# Binder swaps against ClpS

The target is the ATP-dependent Clp protease adapter protein ClpS from Actinomycetes.

Target sequence: MTTPVATEQTQVEPAGAEVGAEDSPWQTVVWNDPVNLMSYVTYVFQKLFGYSRDHATKLMLDVHHKGRATVSSGSREKVEADVTRLHAAGLWATMEKA

Starting binder: DDDDEFDLNDPEELEEFLEILEANYDKYKRMLANGETVVFTNPDATTVLSPSTLRQILKIIKAMLEELKEYQKEFKKAKK

Here is the predicted structure of the unmutated complex.
């Protein structure tokens, strides 16, 4: 007996639903880690997310000064992938529901 | 266009980034060999990385290392 995967959606984005359809229910959070160099963290944010140097620097400073920063947001699948890449870079990252 | 990309103009920083990634690669490889699955924790959450995720992570790190080593090689050659 074969059971299809019930959780998979074939309808990604209904065009007519402006409110709520593009909500970012998940957030990627990077936590401060005393062993990370500030320049390395900036490089990682630029490399993984394509941010400008100024934007990546602001996020890095938030991690350093505030202990954490939200560095990306989106669907669960997007944020899971972002967290995995951050872990590969050696950064402390989690995902949270907004 | 090029101003919005990452910019590694300092060969000492490039060397440091390579060392960080290599250390991380060795750490995950050791954890995978030992059957360990917990990698990151913070006060409110624990992130558990499965063996399949660790194998993905190792591939990602290897690709990042190759890219930085190629950049380091091109930097020395081009002097830009």
């Amino acid at each position: 007996m074969t059971t299809p995967v019930a959780t998979e959606q074939t309808q990604v984005e209904p065009a007519g639903a402006e409110v709520g359809a593009e909500d970012s229910p998940w957030q990627t959070v990077v936590w401060n880690d005393p062993v990370n160099l500030m320049s390395y963290v900036t490089y990682v944010f630029q490399k993984l997310f394509g941010y400008s140097r100024d934007h990546a620097t602001k996020l890095m400073l938030d991690v350093h000064h505030k202990g954490r920063a939200t560095v990306s947001s989106g669907s669960r699948e997007k944020v899971e992938a972002d967290v995995t890449r951050l872990h590969a870079a050696g950064l402390w990252a989690t995902m949270e529901k907004a | 266009d090029d101003d919005d990309e990452f910019d590694l103009n300092d060969p000492e920083e490039l060397e440091e980034f390579l060392e960080i990634l290599e250390a991380n690669y060795d750490k995950y490889k050791r954890m995978l060999a030992n059957g360990e699955t917990v990698v990151f924790t913070n006060p409110d959450a624990t992130t558990v990385l499965s063996p399949s995720t660790l194998r993905q992570i190792l591939k990602i790190i290897k690709a990042m290392l190759e890219e930085l080593k190629e950049y380091q090689k091109e930097f020395k050659k081009a002097k830009k």

Every structure and outcome here is a computed view of the interface, and none comes from an experiment.

## F40R, T53S, I57N

The first candidate swaps binder F to R at position 40, T to S at 53 and I to N at 57. Strand residue F40 rests on target H87, L91 and W92, while in helix 2, T53 grazes target T84 and I57 meets A88. The predicted binding call is a loss. R40 keeps W92 and forms a salt bridge with target D33, probably poor compensation for leaving H87 and L91. N57 retains A88, and S53 has no steady partner.

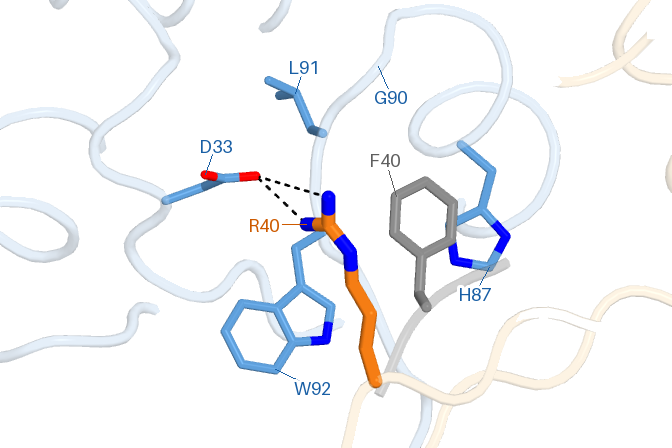
F40R near target D33, H87, L91 and W92, with the old side chain gray, the new one orange and target residues blue. Only one of the repeated predictions is pictured each time, with dashes for its possible hydrogen bonds; a bond that most other predictions lack is treated as absent in the text.

## F6I, L8E, I57P

The swaps are F to I at position 6, L to E at 8 and I to P at 57. Loop residues F6 and L8 share target Y43, F6 also reaches Q46 and K47, and I57 meets A88. This sequence is predicted to bind far more loosely, with no reliable placement. Proline may disrupt helix 2, and glutamate may suit the aromatic Y43 poorly.

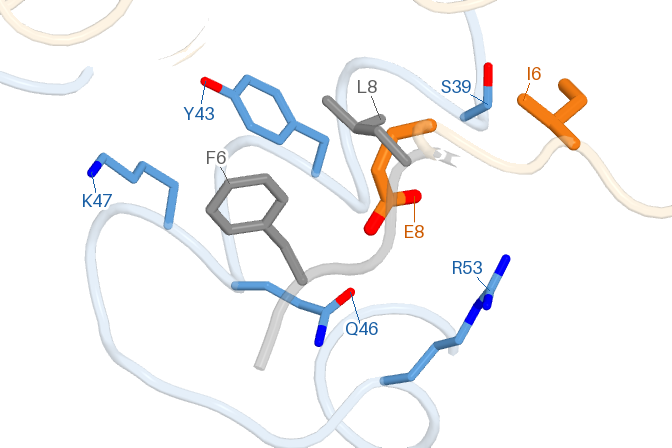
F6I and L8E overlaid on the lead's pose, near target Y43, Q46 and K47.

## L8M, N42F, T47S

Here L goes to M at position 8, N to F at 42 and T to S at 47. L8 touches target Y43, strand residue N42 touches W31, and T47 skims H87, A93 and T94. Should these be adopted, the expected hold is far weaker. The arrangement becomes uncertain, leaving no contacts to explain why.

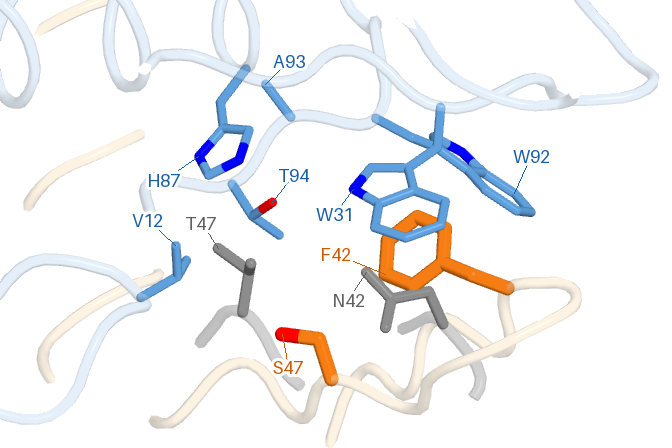
N42F and T47S near target W31, H87 and W92.

## D4W, I60Y

This candidate swaps D to W at position 4 and I to Y at 60. Loop residue D4 brushes target Q46, Y51 and S52, and I60 in helix 2 lies against R85 and A88. Set against the current lead, its modelled binding is far inferior. W4 only grazes Q46. Y60 adds T84, but binder F6 loses target Q46 and binder L68 loses Y43, so the bulkier rings may disturb the fit.

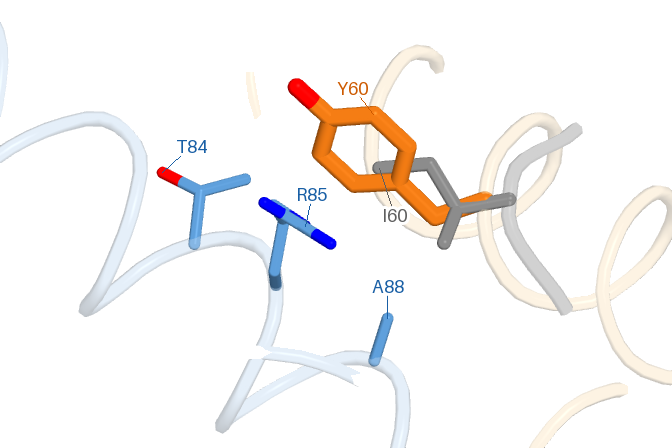
I60Y near target T84, R85 and A88.

## E13A, L21K

In helix 1, E becomes A at position 13 and L becomes K at 21. E13 grazes target S39, and L21 lightly touches Y40, A88 and A89. In the prediction, the pair appears to compromise binding severely. No dependable pose emerges, perhaps because lysine brings charge to a largely nonpolar spot.

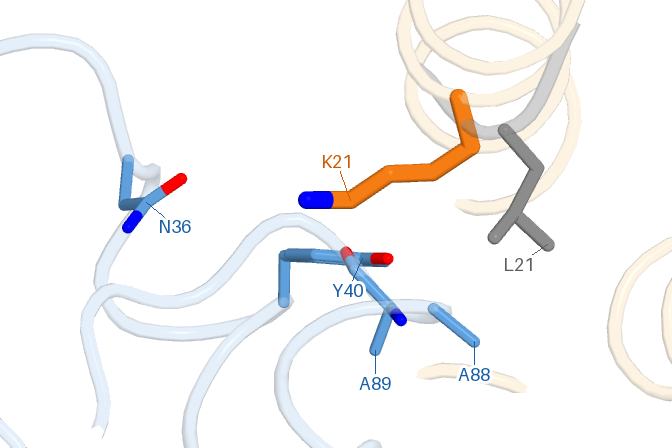
L21K overlaid on the lead's pose, near target Y40, A88 and A89.

## L49E, E67H

The swaps are L to E at position 49, whose strand leucine leans on target H87, and E to H at 67, whose helix 2 glutamate forms a salt bridge with target K47. The computed call is a large loss. The binder sits differently, with H67 touching and hydrogen bonding to target Y43, and E49 lacking a steady partner. Giving up both original contacts likely outweighs the new bond.

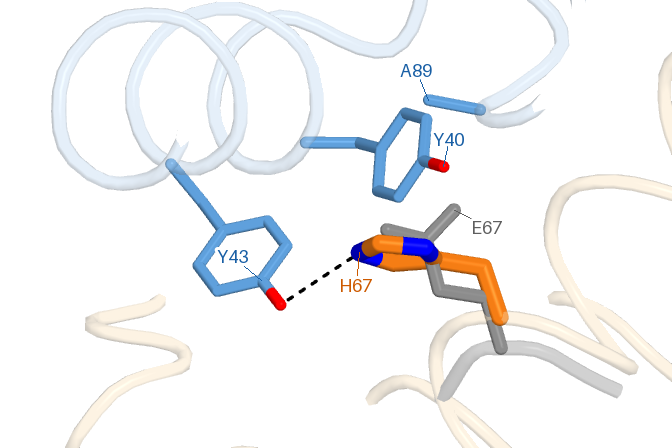
E67H near target Y40 and Y43, with the old binder overlaid on the new pose.

## F6Y, E16D

Here F goes to Y at position 6 and E to D at 16. F6 touches target Y43, Q46 and K47, and E16 in helix 1 touches L37. The sequence is predicted to bind about as tightly as before. Y6 keeps only Q46, the shorter D16 just reaches L37, and binder Y28 stops resting on target H87. These contacts may contribute little. The starting design remains the current lead.

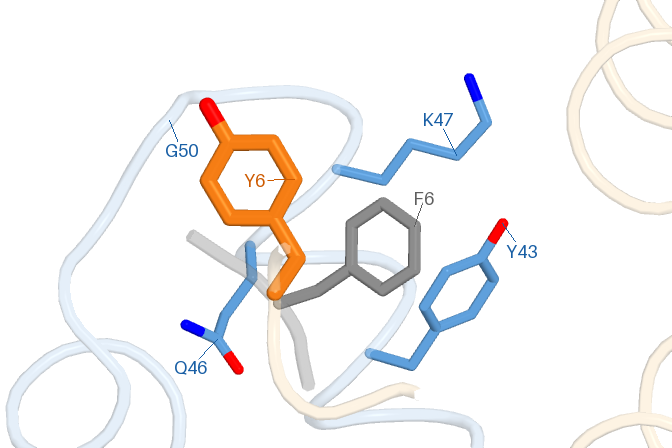
F6Y near target Y43, Q46 and K47.

## I60L, I61E

In helix 2, I becomes L at position 60 and I becomes E at 61. Both isoleucines touch target A88, and I60 also meets R85. If adopted, the pair is expected to hold the target far more weakly. The binder cannot be placed with confidence, plausibly because a carboxylate is costly to bury against alanine.

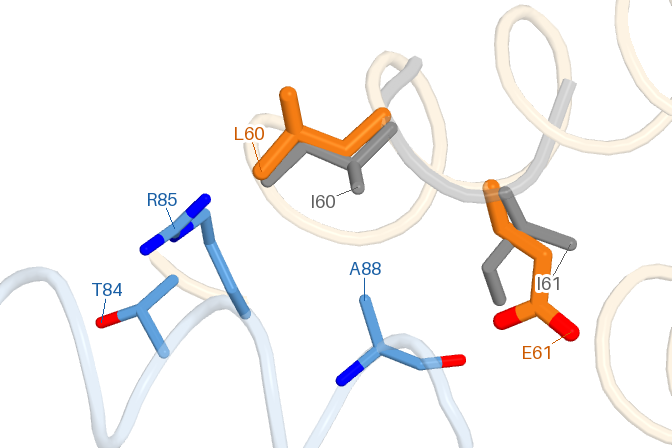
I60L and I61E overlaid on the lead's pose, near target R85 and A88.

## F6H, E13S, Y28L

This candidate swaps F to H at position 6, E to S at 13 and Y to L at 28. F6 meets target Y43, Q46 and K47, and E13 grazes S39. Y28 in helix 1 rests on target H87 and hydrogen bonds to its backbone. Modelled binding is far inferior to the current lead's, with no trustworthy pose. Leucine's lack of a hydroxyl for that bond may contribute.

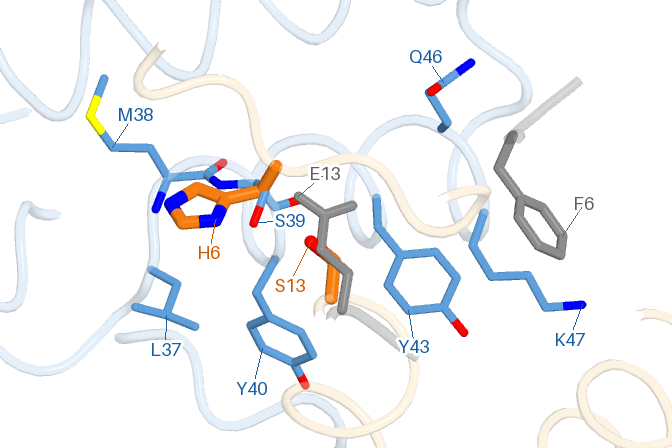
F6H and E13S overlaid on the lead's pose, near target S39, Y43, Q46 and K47.

## T53E, I60T

In helix 2, T goes to E at position 53 and I to T at 60. T53 skims target T84, and I60 touches R85 and A88. The pair appears to boost predicted binding and becomes the current lead.

E53 has no steady partner, while the smaller T60 meets T84 and R85. The pose shifts: binder A45 and T47 now touch target W92, T47 with a hydrogen bond. Binder E16 loses target L37, F17 loses S39, and Y28 no longer rests on H87. Closer engagement of W92 may explain the gain, though neither swap is isolated.

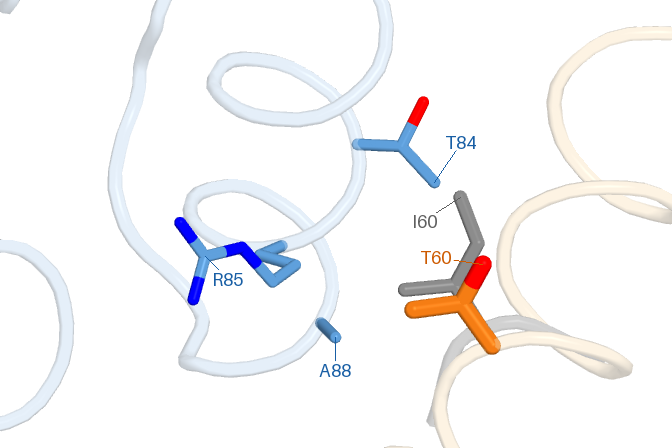
I60T near target T84, R85 and A88, with the old binder overlaid on the new pose.

## E5D, N42E, E67D

The swaps are E to D at position 5, N to E at 42 and E to D at 67. In the new lead, N42 touches target W92, and neither glutamate has a steady partner. The predicted call is a large loss, and the pose is unresolved. E42 might be repelled by nearby target D33.

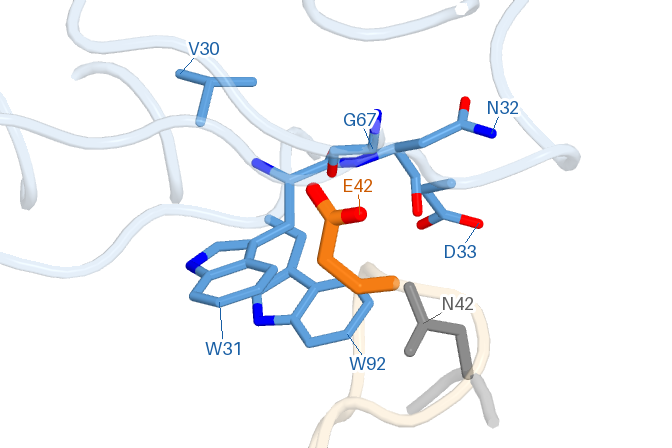
N42E overlaid on the lead's pose, near target W31, D33 and W92.

## F6L, N42E

Here F becomes L at position 6 and N becomes E at 42, where the lead touches target Y43 and W92 respectively. This sequence is expected to bind far more loosely. L6 reaches Y43, Q46 and K47, and E42 keeps W92, but binder F40, A45 and T47 lose their seating on target H87, W31 and W92 respectively. Both candidates carrying E42 fare badly, suggesting that it unsettles the strands.

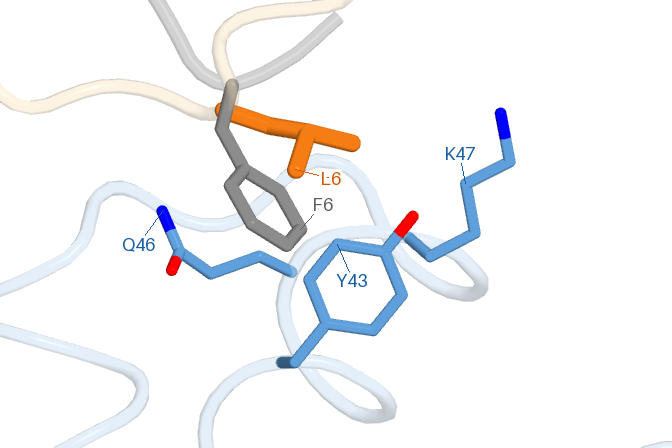
F6L near target Y43, Q46 and K47.

## F40Y, Q56E, M64Q

This candidate swaps F to Y at position 40, Q to E at 56 and M to Q at 64. F40 covers target H87, L91 and W92. In helix 2, Q56 brushes target T84, and M64 brushes L48, R85 and A88. Should these be adopted, the predicted hold is far weaker, with no clear placement. Added polarity at 40 or 64 may be hard to bury.

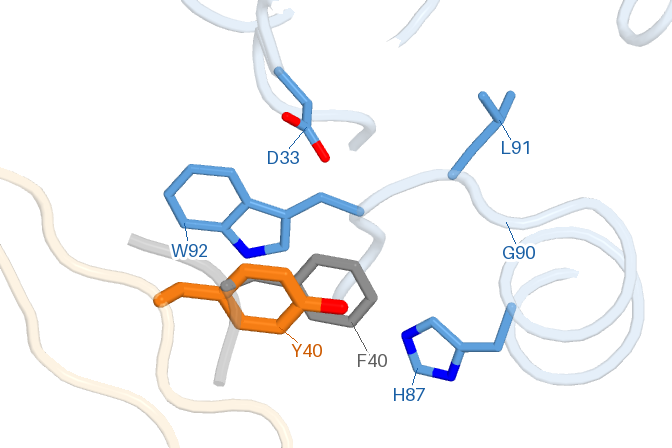
F40Y overlaid on the lead's pose, near target H87, L91 and W92.

## F6E, F40L

The swaps are F to E at position 6, which touches target Y43, and F to L at 40, which spans H87, L91 and W92. Against the current lead, computed binding is inferior. E6 finds no steady partner, L40 keeps only W92, and binder T47 loses target T94. Leucine probably cannot cover the patch as the ring does.

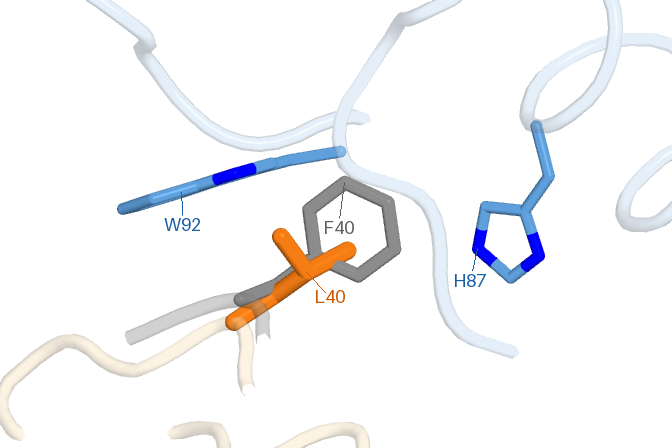
F40L near target H87 and W92, with the old binder overlaid on the new pose.

## F6Q, A45L, Q56I

Here F goes to Q at position 6, A to L at 45 and Q to I at 56. F6 touches target Y43, strand residue A45 touches W31 and W92, and Q56 grazes T84. Together they appear to boost modelled binding, and all three pass into the current lead.

Q6 has no steady partner, and I56 still only grazes T84. Binder F17 gains target K47, while binder T47 loses T94. L45 keeps both tryptophans and may fill the space beside them better, though its share of the gain is unknown.

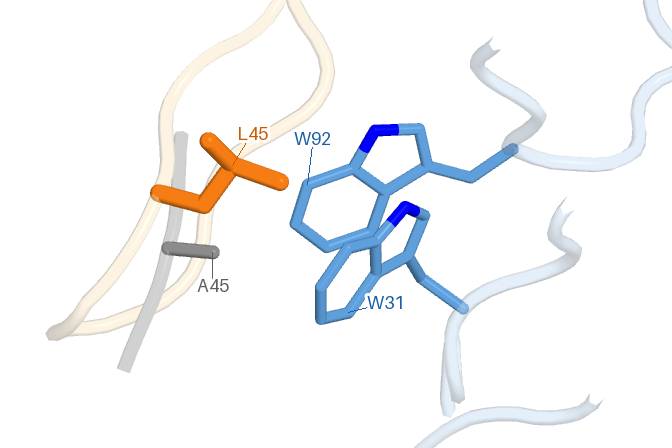
A45L near target W31 and W92.

## D7A, T41P, E67D

The swaps are D to A at position 7, T to P at 41 and E to D at 67. Loop residue D7 brushes target Q46 and R53, strand residue T41 brushes W92, and E67 has no steady partner. The predicted call is a large loss.

The pose shifts, bringing A7 onto target Y43, P41 onto W92 and binder T60 onto A88, while D67 stays unpaired. Binder L8 and F17 lose target K47, and E13 loses Y43. Proline may distort the strand, pulling the loop and helix 1 out of place.

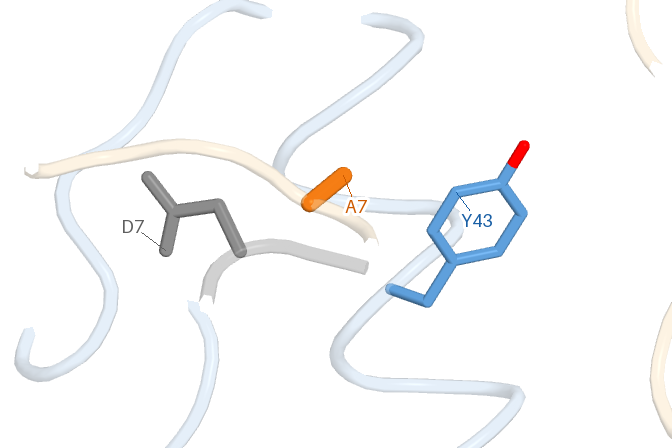
D7A near target Y43, with the old binder overlaid on the new pose.

## The resulting design

The best design carries F6Q, A45L, T53E, Q56I and I60T. Its interface is confidently modelled, and its predicted binding is far better than the starting binder's.

Final sequence: DDDDEQDLNDPEELEEFLEILEANYDKYKRMLANGETVVFTNPDLTTVLSPSELRIILKTIKAMLEELKEYQKEFKKAKK

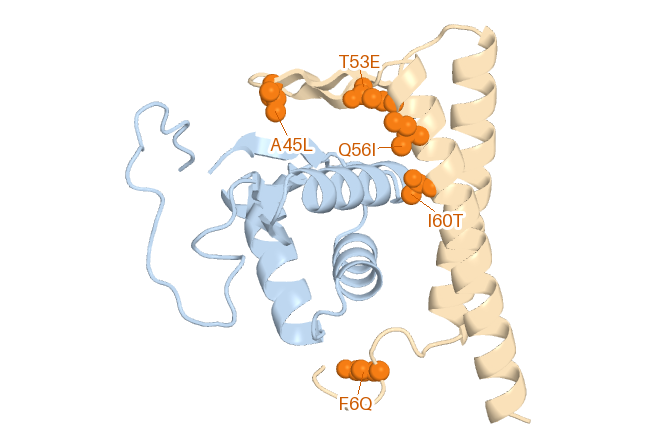
The final complex, with the target pale blue, the binder pale orange and side chains that differ from the start as orange spheres.

## What the target wants

Swaps always come in groups, so preferences at single positions are inferences. The predictions favor nonpolar cover from the binder's strands: F40 over target H87, L91 and W92, L45 against W31 and W92, and L49 on H87. Neutral polar N42 and T47 also meet W92, with T47 supplying a hydrogen bond.

In helix 1, they favor hydrophobic F17 and I20 at target Y40, with F17 extending to Y43 and K47, and hydrogen bonds from binder N24 and Y28 to the backbones of target A88 and H87. In helix 2, they favor nonpolar I57 and I61 on target A88, and compact T60 alongside M64 at R85. Position 6 can do without its ring.

They disfavor candidates that replace F40, put proline at 41 or 57, place a bulky ring at 60, or introduce charge at 8, 21, 42, 49 or 61.